Researcher: The target is a bacterial MmcQ-like protein, and the binder is a nanobody.

Target sequence: MNIEEYREYCINKKGVTESFPFGKLPDVLVFKVLGKMFTATDISSFKAISVKCNPDDVDILRETYAAVQPPSYMSKKHWNKIIIDHSIPDILIKQWIDDSYDLVVKKLPVRERNKLKES

Starting nanobody: QVQLVESGGGLVQAGGSLRLSCAASGFTFDDFIMAWFRRAPGKEREFVAAISSDGGSTFYTDSVKGRFTISRDHAKNTVSLQMNSLRPEDTAVYYCATADLEEDKQYWGQGTRVTVSA

This is the structural model for those sequences.
């Protein structure tokens, strides 16, 4: 997976916007669903992405996959960093992005969630 | 309440050094990226340096590379900026900053003034 594929996959999900919370320095690109972050990367290097994860699964995934590590920019309890080193298949990376998106959407107020159903 | 308090600013001659410090409280310091920004008179605020939550990655704007060093102390909840080989162009108010990316909130200190005389 390269940066163009990652951006295209994230931005094409319903209700998603992108932003640079530090004005590109550091070059952290953040994708949000209805204003809430579900994934991020350092766009200049694209060596890893971060995704939100169920706290019960965070440690299991780190133990299962060498490329899954604690994040550099957010809570170690709720987020994992996935190293983009070709050891993790793109389909699994996409599944983890989807899981993160769904976790964030699940915590939205019901009224906000309903906006995503109307398309 | 998140608080960021800068110190260490002052007047220094060109070629000199200063060390800025930022005391942080009201959040889990170990989980947050920390950064320094500056605003020169009549200019927009610009990025200077950043350090990852674990201290393993540092980032610098091109004009300060090789002269400035950012560091953090997890025992004291402080971030520091060592500024060497100072130039008049480094004259600015320097701000300590962090962001809560999950809550989409940015936090800024009040700033410390650095003046570099020719």
């Amino acid at each position: 997976m390269n940066i163009e594929e990652y951006r295209e996959y994230c931005i094409n999900k319903k209700g998603v916007t992108e932003s640079f919370p530090f004005g590109k320095l550091p070059d952290v690109l953040v994708f949000k669903v209805l204003g809430k972050m579900f994934t991020a990367t350092d766009i200049s290097s694209f060596k890893a992405i971060s995704v939100k994860c169920n706290p019960d699964d965070v440690d299991i995934l780190r133990e299962t996959y060498a490329a899954v590590q604690p994040p550099s920019y957010m809570s170690k309890k709720h987020w994992n960093k996935i190293i983009i080193d070709h050891s993790i298949p793109d389909i699994l990376i996409k599944q983890w992005i989807d899981d993160s998106y769904d976790l964030v959407v699940k915590k939205l107020p019901v009224r906000e969630r309903n906006k995503l159903k109307e398309s | 309440q998140v608080q960021l308090v800068e110190s260490g600013g002052g007047l220094v001659q060109a070629g000199g050094s200063l060390r800025l410090s930022c005391a942080a409280s009201g959040f889990t310091f170990d989980d947050f990226i920390m950064a320094w920004f500056r605003r020169a008179p009549g200019k927009e605020r610009e990025f200077v340096a950043a350090i990852s939550s674990d201290g393993g990655s540092t980032f610098y704007t091109d004009s300060v590379k090789g002269r400035f060093t950012i560091s953090r102390d997890h025992a004291k909840n402080t971030v520091s900026l060592q500024m060497n080989s100072l130039r008049p162009e480094d004259t600015a108010v320097y701000y300590c900053a962090t962001a809560d990316l999950e809550e989409d909130k940015q936090y800024w200190g009040q700033g410390t003034r650095v003046t570099v005389s020719a």

What is the site like?

Modeller: It spans strands bearing Met37, Trp79 and several lysines, and loops that include Pro21, Phe22, Leu25, Pro26 and the stretch from Pro71 to Lys76. Numbering is sequential along each chain, with no antibody scheme. All the structures and outcomes here are computed, and none is measured.

Researcher: The starting design is our incumbent, the design to beat. What does A50K+L101I+D104K do in CDR2 and CDR3?

Modeller: The start has no reliable placement on the target, so its residues have no assignable contacts. Computed binding goes down. This candidate also lacks a settled position, leaving no contacts to explain the drop.

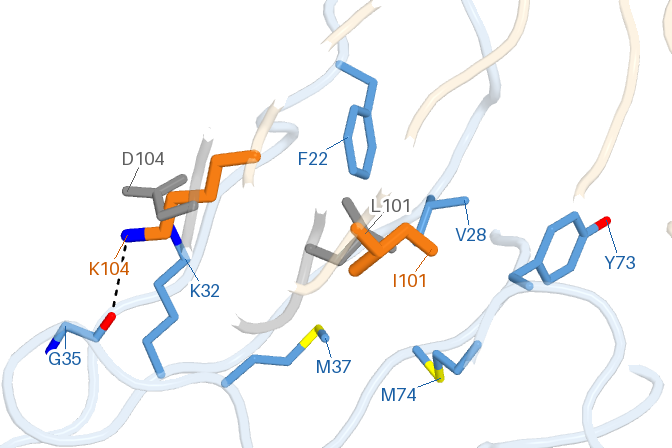
L101I+D104K near target Phe22, Lys32 and Met37, with old side chains gray, new ones orange and target residues blue. Throughout, dashed lines are the polar contacts of just the one model drawn; some don't hold up in repeat predictions, and the text doesn't count them.

Researcher: What about I33L alone, in CDR1?

Modeller: Ile33 has no defined partner, and predicted binding is essentially unchanged. Leu33 does settle against target Phe22 and Tyr73, a reasonable setting for an aliphatic side chain, but the start remains the incumbent.

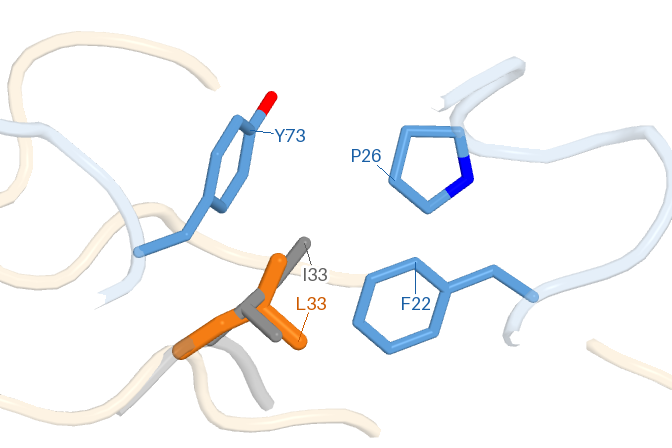
I33L with target Phe22, Pro26 and Tyr73.

Researcher: And D31A+I33V, where neither old residue has known contacts?

Modeller: That pair is expected to hurt. It removes a charge and shortens both side chains, but with the nanobody still unplaced, the cause is unclear.

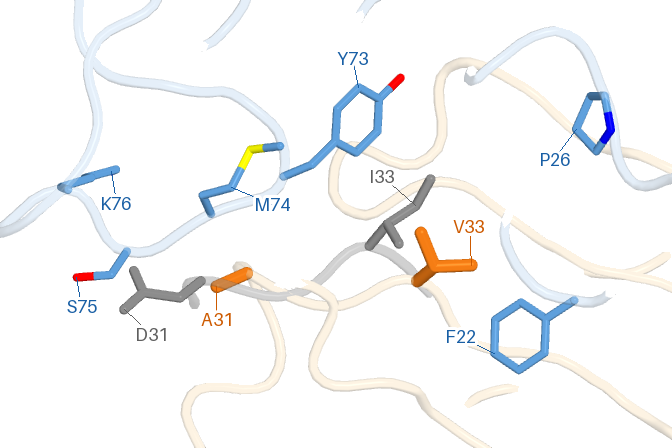
D31A+I33V beside target Phe22, Tyr73, Met74 and Lys76.

Researcher: How does D31W+I33M+Q106Y compare with the same unplaced start?

Modeller: Predicted binding is reduced. The added aromatic rings and flexible methionine yield no dependable pose, and no single substitution can be blamed.

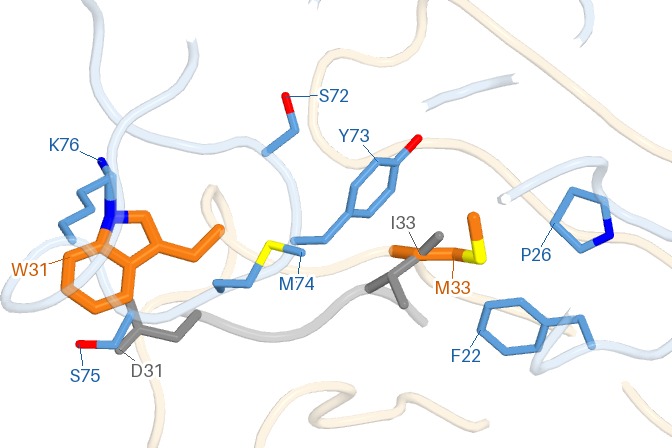
D31W+I33M with target Phe22, Tyr73, Met74 and Lys76.

Researcher: What happens with I33L+S52I, which changes CDR1 and CDR2 together?

Modeller: Neither old residue has an established contact. Computed binding goes up, making this the incumbent. Leu33 rests on target Phe22, and Ile52 lies against target Ser72 and Tyr73. Since I33L alone is neutral, S52I appears to make the difference in this background, perhaps by offering that loop more surface to pack against.

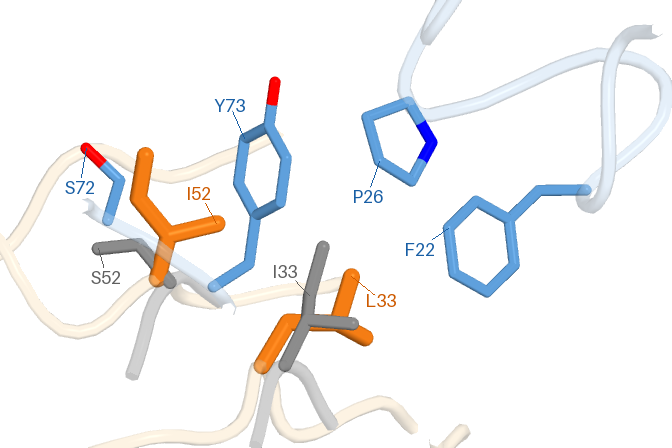
I33L+S52I with target Phe22, Pro26, Ser72 and Tyr73.

Researcher: From there, what does L33P+E102Y+E103V do?

Modeller: Leu33 contacts target Phe22. In CDR3, Glu102 forms a salt bridge with target Lys52 and both hydrogen-bonds to and leans on Trp79, while Glu103 grazes target Lys36. Predicted binding is greatly reduced, and the pose becomes uncertain. Losing the charge pair or constraining the backbone with proline could each be responsible.

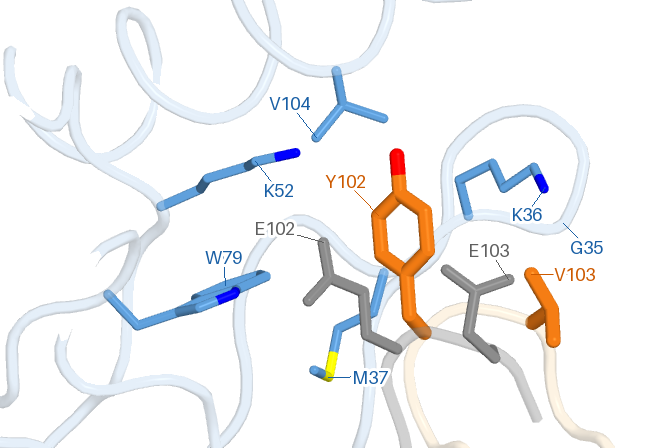
E102Y+E103V near target Lys36, Lys52 and Trp79.

Researcher: And D30E+D104W?

Modeller: Asp30 has a backbone hydrogen bond to target Lys76, and Asp104 a salt bridge with target Lys32. The pair is predicted to destabilize the complex severely, with no clear placement left. Tryptophan may be too bulky beside that lysine, though its effect cannot be separated from that of D30E.

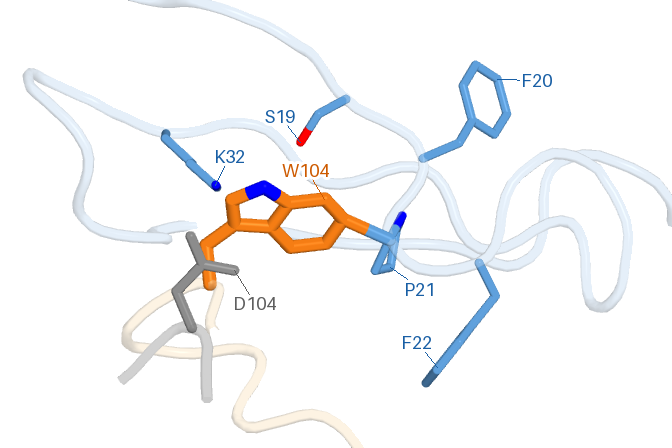
D104W with target Pro21, Phe22 and Lys32.

Researcher: What comes of introducing tyrosines with F32Y+Q106Y?

Modeller: Binder Phe32 has no consistent partner, and Gln106 only brushes target Pro21. This is predicted to improve binding, and both substitutions are carried forward. Tyr32 meets target Met74, and Tyr106 hydrogen-bonds to the backbone of target Pro21. Binder Asp31 also shifts its packing from Met74 to Lys76. Either tyrosine could supply the gain, since each engages a target loop.

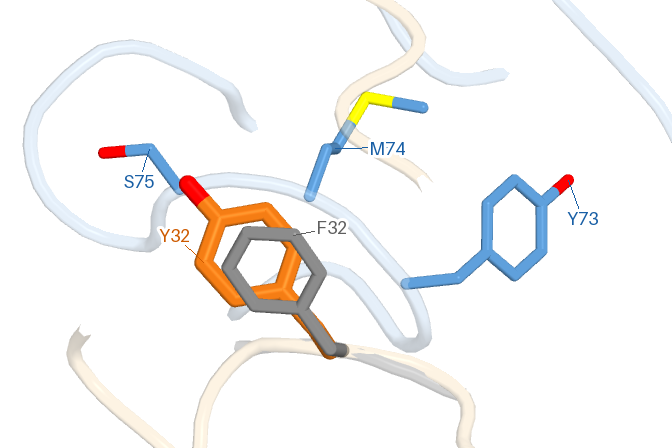
F32Y beside target Tyr73, Met74 and Ser75.

Researcher: How does L33F+D54S fare?

Modeller: Leu33 now sits against target Phe22 and Pro26, while Asp54 in CDR2 just reaches target Ser72. Computed binding goes down sharply, and the nanobody loses its defined position. A rigid ring may not fit where leucine does, although D54S could contribute.

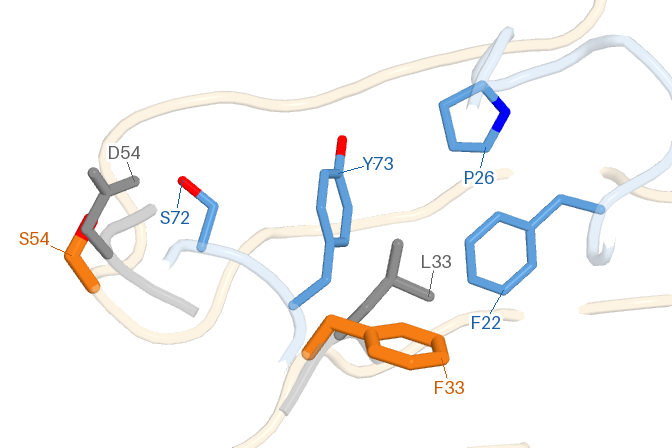
L33F+D54S with target Phe22, Pro26 and Ser72.

Researcher: What about D31T+L33R?

Modeller: Asp31 shares a backbone-to-backbone hydrogen bond with target Met74 and lies along Ser75 and Lys76. It also binds that lysine through a salt bridge and a hydrogen bond to its backbone. Leu33 touches target Phe22 and Pro26. The candidate is expected to hurt badly, and has no trustworthy pose. Plausibly it suffers from removing a useful charge while putting another against a nonpolar patch.

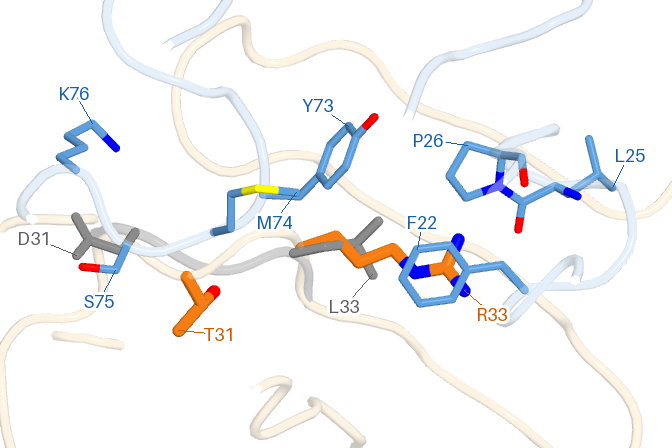
D31T+L33R laid onto the earlier design's pose, with target Phe22, Pro26, Met74 and Lys76.

Researcher: And L33V by itself, at that contact with target Phe22 and Pro26?

Modeller: It is predicted to impair binding greatly, and no stable placement emerges. Here the loss belongs to one substitution. Valine is nonpolar too, but shorter, so reach probably matters as well as hydrophobicity.

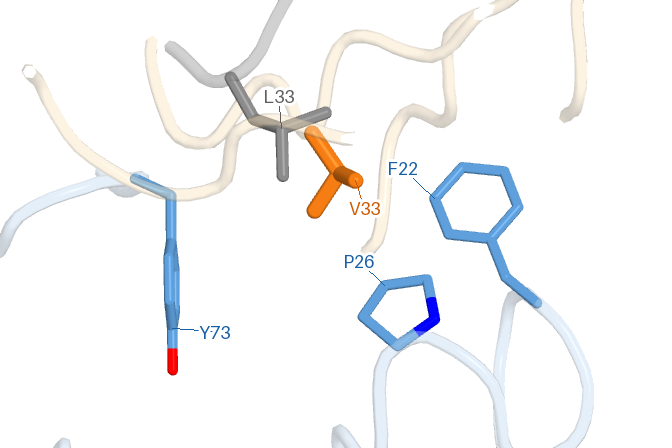
L33V with target Phe22, Pro26 and Tyr73.

Researcher: What does L33I+L101I+D104N give?

Modeller: Leu33 has those same partners, Leu101 nestles among target Pro21, Phe22, Met37 and Tyr73, and Asp104 pairs with target Lys32. Predicted binding is improved, and this becomes the incumbent. Both isoleucines keep their predecessors' partners, while Asn104 only skims the lysine. Elsewhere, binder Asp54 gains packing and a hydrogen bond with target Ser72, and binder Ala99 leaves target Phe22. A subtle change of fit may outweigh the lost salt bridge, but no substitution earns individual credit.

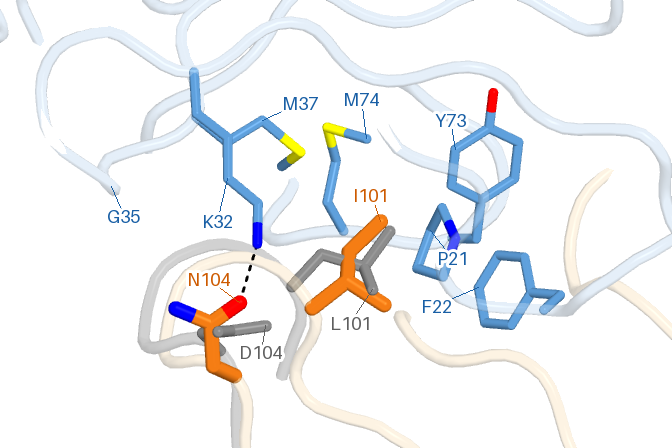
L101I+D104N among target Pro21, Phe22, Lys32, Met37 and Tyr73.

Researcher: Suppose CDR3 then takes E103N+N104D.

Modeller: Glu103 and Asn104 make only glancing contact with target Lys36 and Lys32, respectively. Computed binding stays about level, so the incumbent holds. Asp104 restores the salt bridge with Lys32, and Asn103 has no lasting contact. The effects may cancel, or the bridge may be worth little once the cost of shedding water is paid.

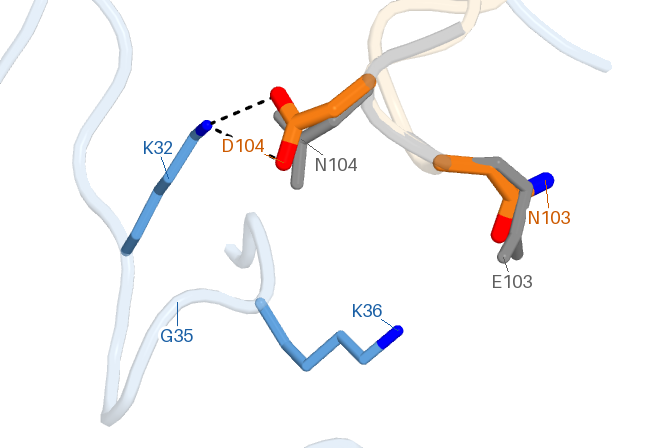
E103N+N104D near target Lys32, Gly35 and Lys36.

Researcher: How about D31N+Y32K+F59Q?

Modeller: Asp31 holds the target's Met74 to Lys76 stretch, salt bridge included. Tyr32 rests on target Met74, and Phe59 in CDR2 covers target Leu25 and Pro26. The combination is predicted to destabilize the complex strongly. Asn31 lies against target Tyr73 and Met74, binder Lys32 hardly reaches Ser72 and Tyr73, and Gln59 contacts target Pro26 and Asp27, hydrogen-bonding to the latter's backbone. Binder Ile33 and Phe37 find new packing, but Asp30 and Ser53 lose backbone hydrogen bonds to the target. The nanobody seems to shift, weakening its hold on the Lys76 loop.

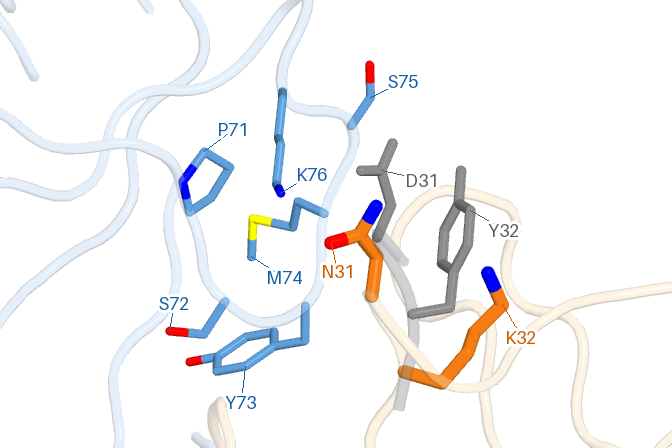
D31N+Y32K along the target loop from Pro71 to Lys76.

Researcher: What does I33L do in the present incumbent?

Modeller: Ile33 contacts target Phe22 and Pro26. The substitution is expected to help, and it is kept. Leu33 has the same partners, so the contacts alone do not explain the gain. Branching farther from the backbone may simply fit better. This also suggests that the earlier triple substitution owes its gain to the CDR3 changes.

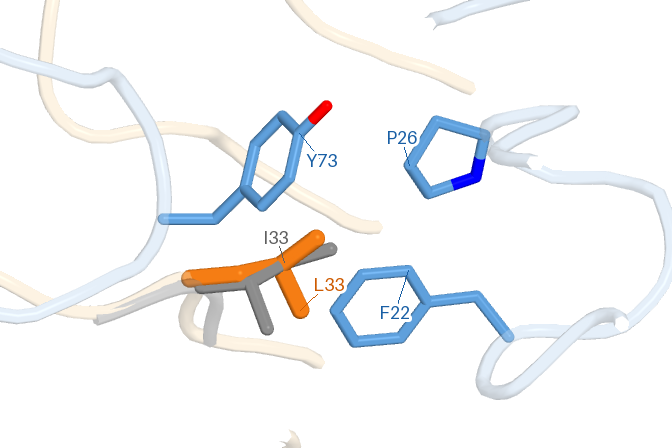
I33L beside target Phe22, Pro26 and Tyr73.

Researcher: And I52T+N104E?

Modeller: Ile52 leans on target Ser72, and Asn104 is at the edge of target Lys32. Predicted binding is about unchanged, so neither substitution is retained. Thr52 keeps the Ser72 contact, and Glu104 forms a salt bridge with the lysine. Binder Ser53 gains a hydrogen bond to the backbone of target Pro71, but Asp31 loses its bond to the Lys76 backbone, and Tyr32 and Phe59 leave target Met74 and Leu25, respectively. Gains and losses may balance.

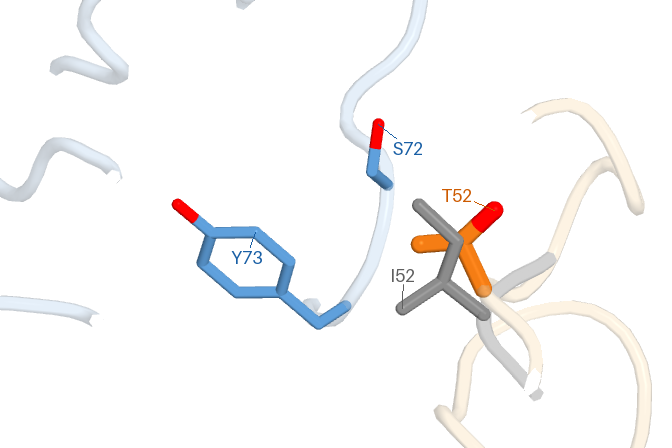
I52T with target Ser72 and Tyr73.

Researcher: What about L33P alone, replacing the leucine against target Phe22 and Pro26?

Modeller: Computed binding goes down steeply. Pro33 touches target Phe22 and Tyr73 but misses Pro26. Binder Ile52 also parts from target Ser72, and Ser53 loses its hydrogen bond to target Lys76. Proline's short, rigid ring probably changes how CDR1 sits, with consequences for CDR2.

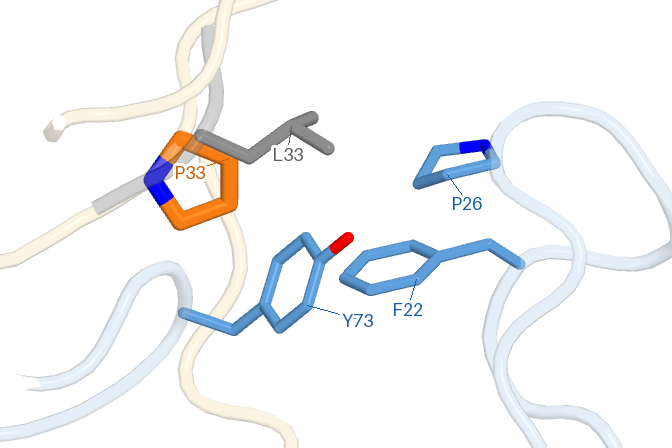
L33P with target Phe22, Pro26 and Tyr73.

Researcher: And I52S, where the isoleucine lies against target Ser72?

Modeller: That is predicted to impair binding, so the incumbent stays. Ser52 scarcely reaches Ser72. Binder Asp31 loses its packing and Ser53 its hydrogen bond with target Lys76, while Tyr32 leaves target Met74. The larger side chain apparently helps seat its neighbors along this loop.

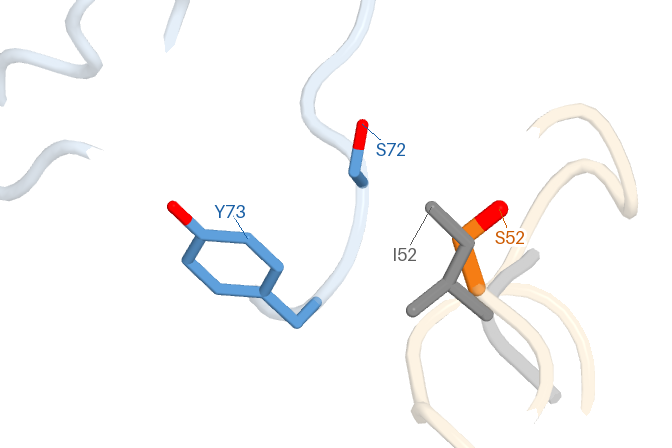
I52S with target Ser72 and Tyr73.

Researcher: Which design is best overall?

Modeller: The one carrying F32Y+I33L+S52I+L101I+D104N+Q106Y. Its predicted binding is greatly improved over the start, though confidence in the modelled interface is only moderate.

Final sequence: QVQLVESGGGLVQAGGSLRLSCAASGFTFDDYLMAWFRRAPGKEREFVAAIISDGGSTFYTDSVKGRFTISRDHAKNTVSLQMNSLRPEDTAVYYCATADIEENKYYWGQGTRVTVSA

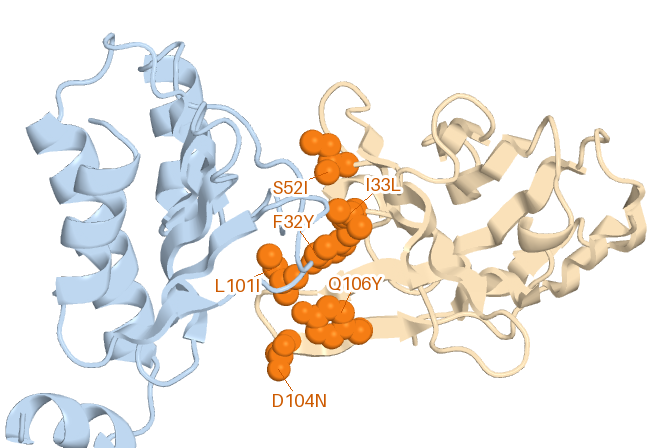
The whole final complex, with the target pale blue, the binder pale orange and side chains that differ from the start as orange spheres.

Researcher: So what does this target want from a binder?

Modeller: The predictions favor well-fitted nonpolar side chains around target Phe22. Binder position 33 is the clearest case: leucine beats isoleucine in the developed interface, and valine and proline are far worse. Ile101 fills the neighboring patch with target Pro21, Met37 and Tyr73, while Phe59 and framework Phe47 cover target Leu25.

Along the target's Ser72 to Lys76 loop, they favor isoleucine over serine at binder position 52, with threonine possibly adequate. Binder Asp30, Asp31 and Ser53 supply hydrogen bonds there. Tyrosines at binder positions 32 and 106 are favored as a pair, reaching target Met74 and the Pro21 backbone.

Acidic side chains meet the lysines: binder Asp31, Asp54 and Glu102 pair with target Lys76, Lys81 and Lys52, respectively. Every candidate replacing one of them has reduced predicted binding, though always alongside other substitutions. A salt bridge from binder position 104 looks optional, as asparagine serves there.

The predictions argue most directly against shortening Leu33 or returning position 52 to serine. On the weaker evidence of combined substitutions, they also disfavor phenylalanine or arginine at 33, tryptophan at 104, and added lysines facing this already lysine-rich site.